# Shaping a minibinder against an Ltp-like lipoprotein domain

The target is a putative host cell surface-exposed lipoprotein with an Ltp-like helix-turn-helix region, from the Terrabacteria group. The sequence used here may be a single domain of it. Its site spans helices and adjoining loops, mixing methionines and tyrosines with arginines and glutamines.

Target sequence: MLKEAQAELEKKQKEQEASVPVEYKNALKQADSYANRMHMSKQGVYDQLTSEYGGKFTADAAQYAIDNVKSDWNNNALEQAKRYQSMMSMSTSRIYDQLTSQYGGKFTPEEAQYAIDNLGN

The binder is an 88-residue helical miniprotein.

Starting sequence: EEEEYTEESLKKLIKDFKKEYNKKLKKLEGKVDDDYKDDFKMLKKFLSNVKDEDFTKEELLEVLNAFIQYNGYLEEIEEEVEEEEEED

Here is the predicted structure of the unmutated complex.
Amino acid sequence: MLKEAQAELEKKQKEQEASVPVEYKNALKQADSYANRMHMSKQGVYDQLTSEYGGKFTADAAQYAIDNVKSDWNNNALEQAKRYQSMMSMSTSRIYDQLTSQYGGKFTPEEAQYAIDNLGN
Amino acid sequence: EEEEYTEESLKKLIKDFKKEYNKKLKKLEGKVDDDYKDDFKMLKKFLSNVKDEDFTKEELLEVLNAFIQYNGYLEEIEEEVEEEEEED
Repeated sequence: MLKEAQAELEKKQKEQEASVPVEYKNALKQADSYANRMHMSKQGVYDQLTSEYGGKFTADAAQYAIDNVKSDWNNNALEQAKRYQSMMSMSTSRIYDQLTSQYGGKFTPEEAQYAIDNLGN
Repeated sequence: EEEEYTEESLKKLIKDFKKEYNKKLKKLEGKVDDDYKDDFKMLKKFLSNVKDEDFTKEELLEVLNAFIQYNGYLEEIEEEVEEEEEED
């Protein structure tokens, strides 16, 4: 009787672990690369995951990935700001606009301000 | 003042970054482990799809930003590979 209850619990735990689709797990792995290798913003990662020229993940898989990826989004903004400064010779004000632009970094104002505060020091 | 970039200046910047991008991709292909394979496949697909012939100014701004971001990523990898070669 106790053996049967233990076996049933273990079966349910394995079923829960198997319930996460492989597509979602793959989206999360790719999100880790976009965020932590390429220093994208959270919105940038989502857009790249769903892009026809990127991951082509479903919206549900991309949302799962964004909800579970671990990254320092402030540091990502700072790293991207350094690239704008060195590669494009942008002023501080222009870097802020590029970081927050929907055609650019797509960082939050708070993340962009963090980047600006840490560029010169 | 943010409208300093013209369509012509954006296309010139994109052309310059695209040239460096392609050079880095060719240099690094085969020198990094297979963990980068999906990244490089995506980076090559992006390169092949950027034509800019009918892009709006907004689309050119998006493409420029993508090239800056991806060139930075490739520079970090390039530095890592060069350090390993010098050590050995």

All structures and outcomes here are computed predictions, and real molecules may bind differently. Each round makes replacements in the incumbent, the best binder design so far.

## Round 1

Changing aspartate 35 to valine and asparagine 65 to histidine gives a predicted loss. Position 35 only grazes target Arg37 in either form. In helix 3, His65 keeps the asparagine's hydrogen bonds to target Tyr84 and the Gly104 backbone, but drops the bond to Gln98. The ring may fit this polar site less well, although the valine could share the blame.

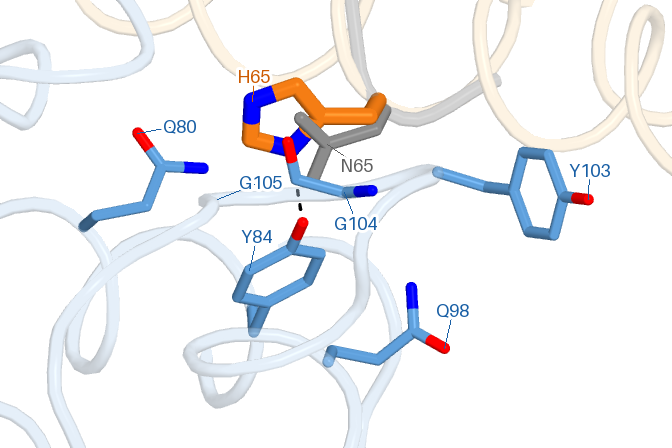
Asparagine 65 to histidine, old side chain gray and new orange, with target residues including Tyr84, Gln98 and Gly104 in blue. Only one of the repeated predictions is pictured each time, with dashes for its possible hydrogen bonds; the text follows the consensus of the predictions, so the two can differ.

## Round 2

Methionine 42 to tyrosine, with isoleucine 68 to valine, brings a predicted loss. Met42 in helix 2 lies against target Tyr34 and Met38, whereas the tyrosine meets Gly54 instead. Val68 keeps the isoleucine's partners, but binder Asn65 loses its bond to target Gln98. Poorer hydrophobic packing is a plausible cause, though neither replacement is tested alone.

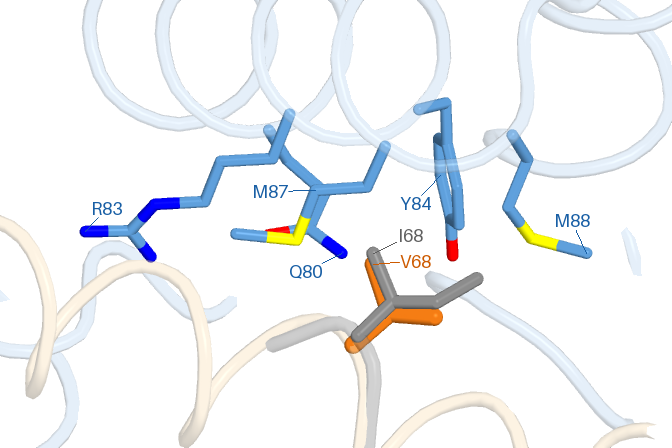
Isoleucine 68 to valine, beside target Arg83, Tyr84 and Met88.

## Round 3

Glutamate 75 to glutamine leaves the prediction about level, and the incumbent stays. Both side chains merely brush target Met87 from helix 3, so this charge seems to matter little.

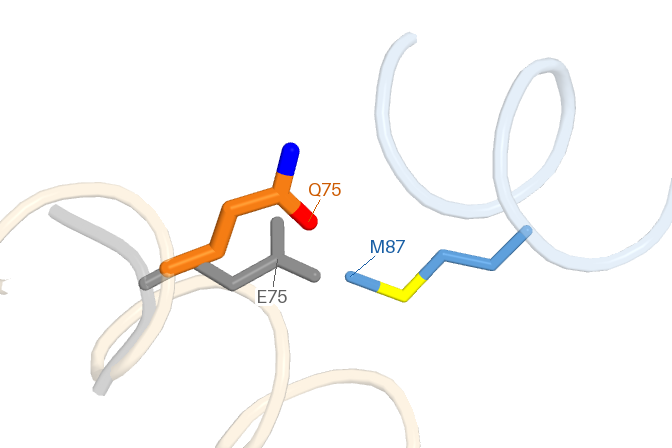
Glutamate 75 to glutamine, near target Met87.

## Round 4

Lysine 45 to arginine makes no appreciable predicted difference and is not kept. This helix 2 position trades glancing contacts with target Glu52, Tyr53 and Lys56 for an equally faint approach to Gly54.

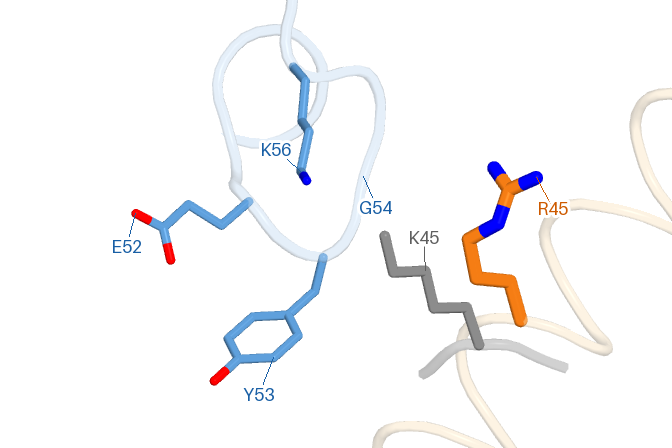
Lysine 45 to arginine, with target Glu52, Tyr53, Gly54 and Lys56.

## Round 5

Asparagine 71 to valine and tyrosine 73 to glutamate together cause a large predicted loss. In the incumbent's helix 3, Asn71 hardly reaches target Met87, while Tyr73 rests on target Arg37 and Met38. The variant cannot be placed reliably, so its contacts are unknown. Removing the aromatic ring is the likelier cause.

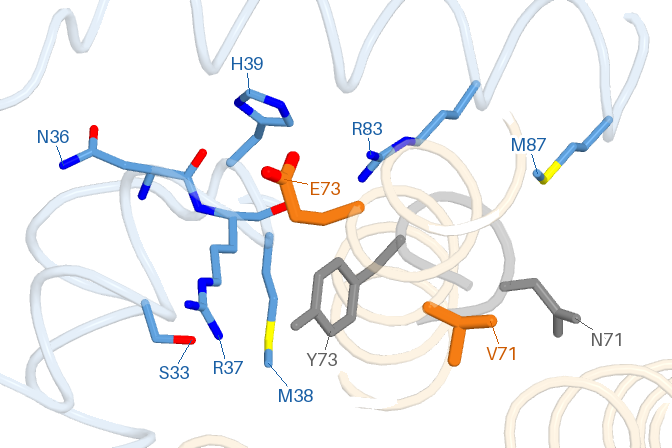
Tyrosine 73 to glutamate and asparagine 71 to valine, overlaid on the earlier pose near target Arg37, Met38 and Met87.

## Round 6

Pairing tyrosine 73 to glutamate with glutamate 76 to tyrosine also produces a large predicted loss. The Tyr73 ring and the salt bridge from Glu76 to target Arg83 are removed, and again no dependable arrangement emerges. Glu73 is common to both rounds, suggesting, without proving, that a carboxylate cannot substitute for a ring covering methionine and the hydrocarbon stem of arginine.

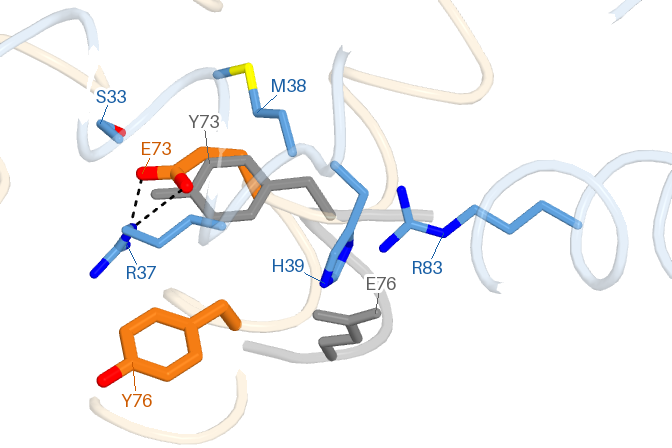
Tyrosine 73 to glutamate and glutamate 76 to tyrosine, with target Arg37, Met38 and Arg83.

## Round 7

With aspartate 35 to proline, the prediction is essentially unchanged. Proline in helix 2 settles against target Arg37, which aspartate only skims, and binder Tyr5 reaches target Arg94. The added contact brings no evident benefit, and the starting design remains the incumbent.

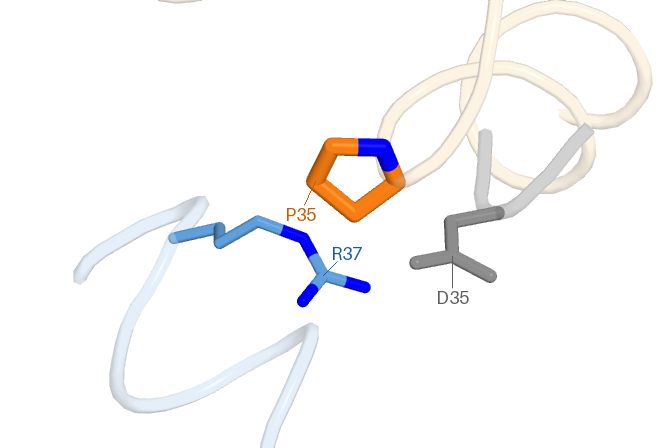
Aspartate 35 to proline, beside target Arg37.

## Round 8

Phenylalanine 46 to tyrosine and glutamate 62 to lysine yield a predicted gain, and both enter the incumbent. Phe46 in helix 2 has no lasting partner, but Tyr46 leans on target Tyr53, as binder Val50 now does. In helix 3, Lys62 lies against target Tyr103, as the glutamate does. Binder Tyr70 and Asn71 also pick up target Tyr34 and Met87, respectively. Broader packing may explain the gain, though the charge reversal could contribute.

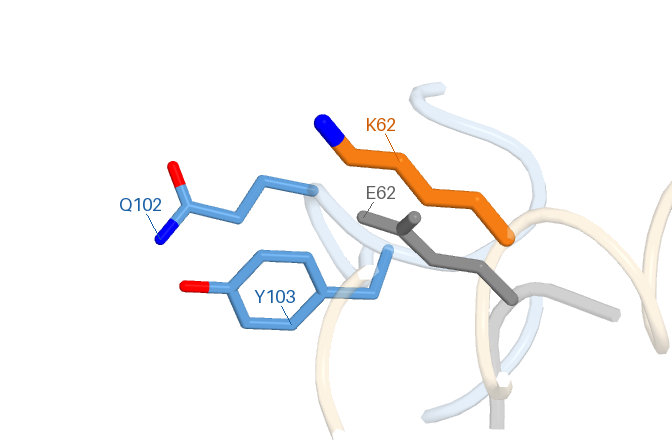
Glutamate 62 to lysine, with target Gln102 and Tyr103.

## Round 9

Alanine 66 to aspartate is neutral in the prediction and is set aside. Either residue sits in helix 3 just within reach of target Gln48, and the carboxylate finds no hydrogen bond there.

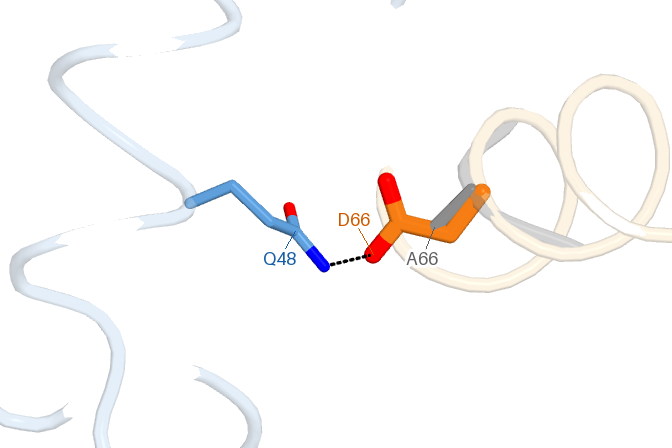
Alanine 66 to aspartate, near target Gln48.

## Round 10

Glutamate 58 to arginine, combined with lysine 62 to tyrosine, results in a predicted loss. Arg58 in helix 3 adds a hydrogen bond to target Tyr103, while Tyr62 leaves that ring to bond with target Gln48. Losing the lysine's packing or charge may outweigh the new bonds, but the contacts do not settle this.

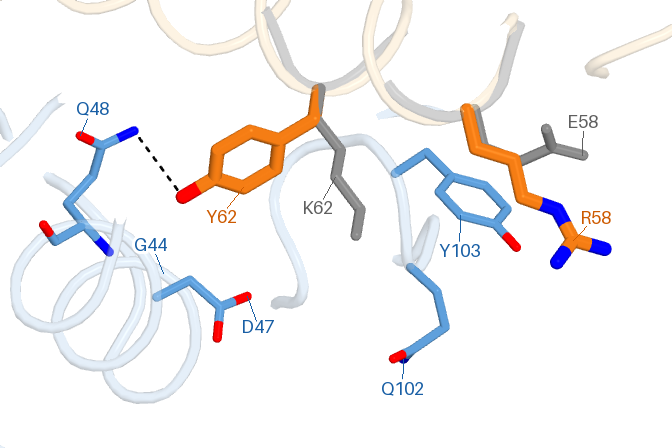
Lysine 62 to tyrosine and glutamate 58 to arginine, with target Gln48 and Tyr103.

## Round 11

Changing leucine 43 to isoleucine and glutamine 69 to phenylalanine leads to a large predicted loss. Ile43 in helix 2 engages target Met38 more fully. Phe69 in helix 3 keeps target Met40 and Gln80 and adds His39, but its backbone no longer bonds to target Arg83. Binder Asn65 also loses target Gln98, and binder Phe17 loses target Met88. The bulky ring may be unsettling the surrounding interface.

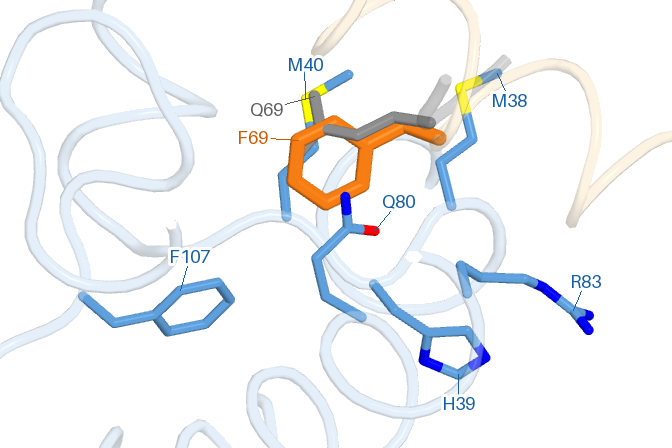
Glutamine 69 to phenylalanine, among target His39, Met40, Gln80 and Arg83.

## Round 12

Lysine 45 to alanine and glutamate 76 to alanine give a predicted loss. Neither alanine maintains contact with the target. Lys45 only skirts target Tyr53, so the missing salt bridge from Glu76 to target Arg83 probably matters more, even though repulsion from target Glu79 disappears too.

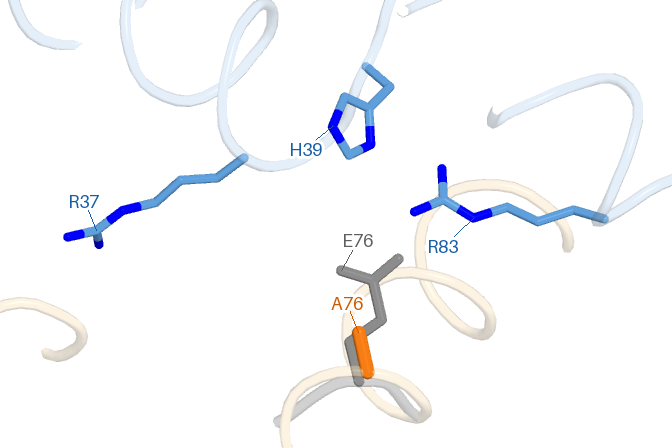
Glutamate 76 to alanine, with target Arg37, His39 and Arg83.

## Round 13

For glutamate 3 to proline with asparagine 65 to glutamine, the outcome is a predicted loss. Pro3, in the opening loop, gives up a marginal contact with target Arg94. Gln65 still bonds to target Tyr84, but no longer to Gln98 or the Gly104 backbone, and binder Asp38 loses its salt bridge to target Lys29. As with histidine, a side chain larger than asparagine seems to suit position 65 poorly.

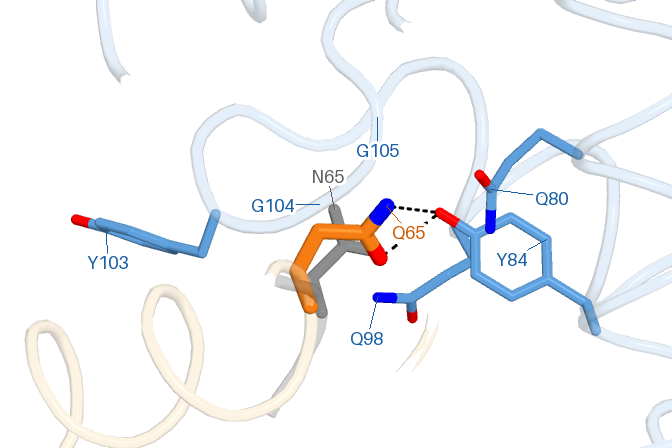
Asparagine 65 to glutamine, with target Tyr84, Gln98 and Gly104.

## Round 14

Phenylalanine 17 to valine registers a predicted loss. Phe17 extends from helix 1 to target Met87 and Met88, whose flexible, sulfur-bearing side chains pair well with aromatic rings. Valine holds neither, presumably because it is too short.

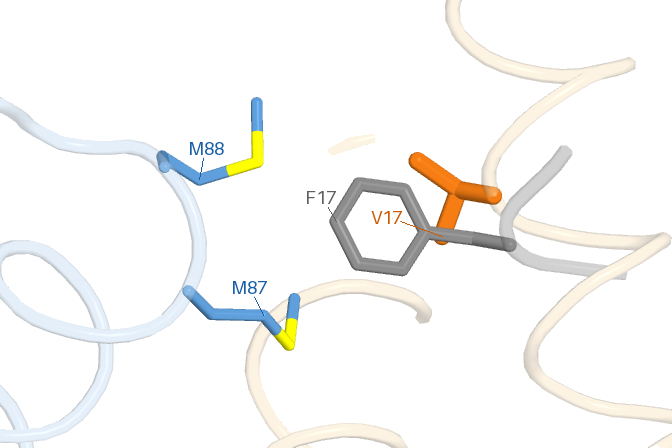
Phenylalanine 17 to valine, facing target Met87 and Met88.

## Round 15

Glutamine 69 to threonine delivers a predicted gain and is carried forward. Thr69 keeps target Met40 and Gln80, adds packing against Met38 and forms a hydrogen bond to Gln80. Its methyl and hydroxyl groups appear to match this mixed surface. The backbone bond to target Arg83 vanishes here too, so that alone is unlikely to explain round 11.

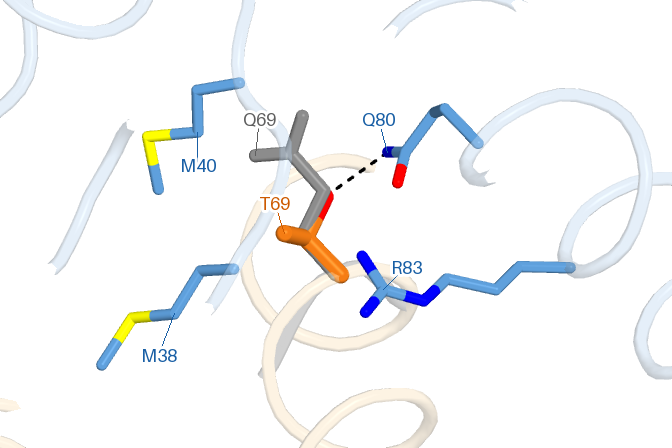
Glutamine 69 to threonine, among target Met38, Met40, Gln80 and Arg83.

## Round 16

Glutamate 1 to serine and glutamate 58 to histidine bring a predicted gain, making a new incumbent. Ser1 comes faintly into contact with target Arg94, while His58 retains packing against target Tyr103 and adds a hydrogen bond to it. That bond may help, but Arg58 also makes it in a losing pair, and removing negative charge could matter as well.

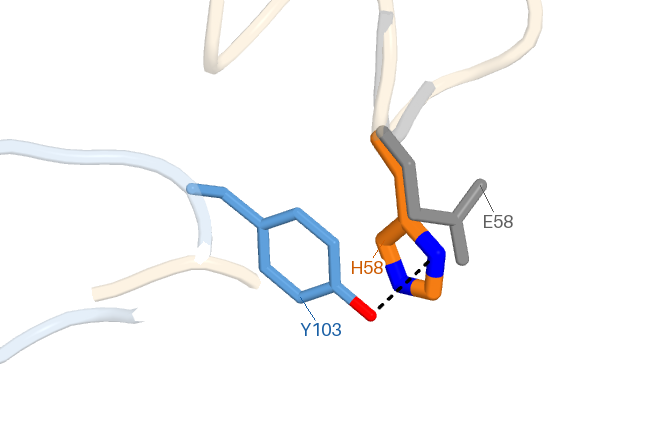
Glutamate 58 to histidine, beside target Tyr103.

## Round 17

Glutamate 2 to phenylalanine shows no clear predicted change and is dropped. This loop position leaves target Tyr103 for Tyr84, Met88, Met90 and Gln98, while binder Asn65 stops packing against target Tyr84. The new contacts may simply offset the old.

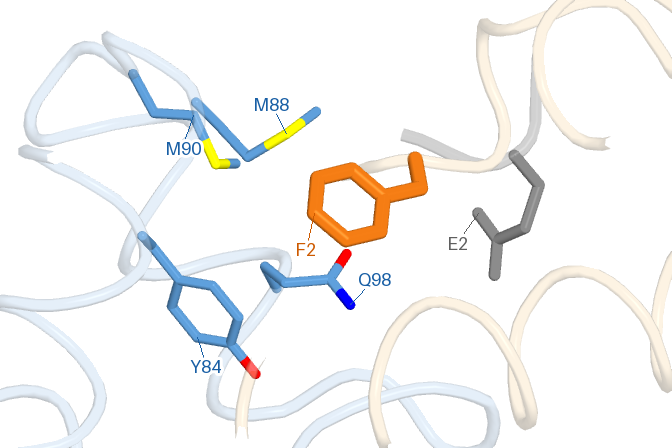
Glutamate 2 to phenylalanine, with the old binder overlaid on the new pose near target Tyr84, Met88, Met90 and Gln98.

## Round 18

Glutamate 4 to aspartate and leucine 13 to isoleucine leave the prediction steady, so the incumbent stands. Both are conservative: Asp4 preserves the loop's salt bridge to target Arg94, and Ile13 in helix 1 still meets target Met88.

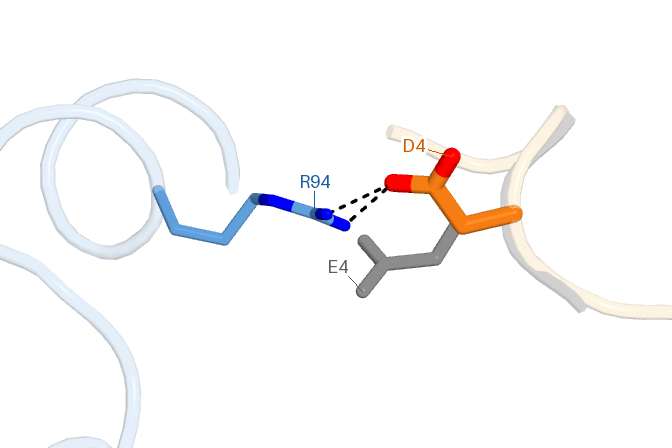
Glutamate 4 to aspartate, beside target Arg94.

## The resulting design

The best design comes from round 16 and represents a large predicted gain over the start, with a confidently modelled interface. It carries glutamate 1 to serine, phenylalanine 46 to tyrosine, glutamate 58 to histidine, glutamate 62 to lysine and glutamine 69 to threonine.

Final sequence: SEEEYTEESLKKLIKDFKKEYNKKLKKLEGKVDDDYKDDFKMLKKYLSNVKDEDFTKHELLKVLNAFITYNGYLEEIEEEVEEEEEED

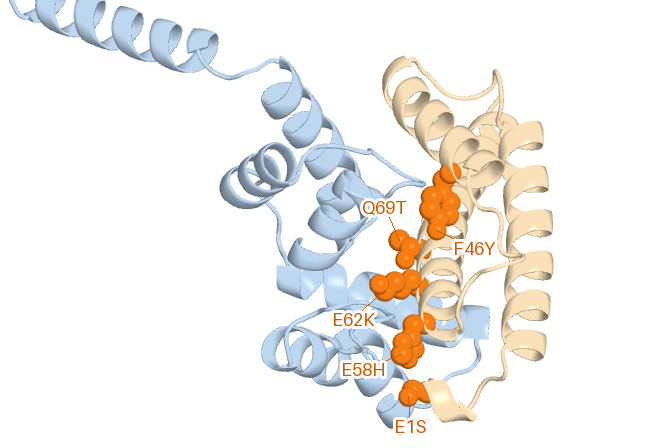
The final complex, with the target pale blue, the binder pale orange and side chains that differ from the start as orange spheres.

## What this target wants

The predictions favor covering the target's methionines and tyrosines with hydrophobic and aromatic side chains. Binder Leu13, Phe17 and Ile68 gather around target Met88, and binder Met42, Tyr70 and Tyr73 around target Met38. On the target's loops, Tyr53 is met by binder Tyr46, and Tyr103 by binder His58 and Lys62.

In the middle of helix 3, they favor compact polar residues: Asn65 for target Tyr84, Gln98 and Gly104, and Thr69 for target Gln80. Acidic binder residues 4, 38, 39 and 76 pair with target Arg94, Lys29, Arg37 and Arg83, respectively.

The predictions discourage shortening binder Phe17. Paired replacements also argue, less directly, against enlarging Asn65, placing a ring at 42 or 69, putting an acid at 73 or removing the acid at 76. Extra contacts alone do not assure a predicted gain, particularly when they displace existing ones.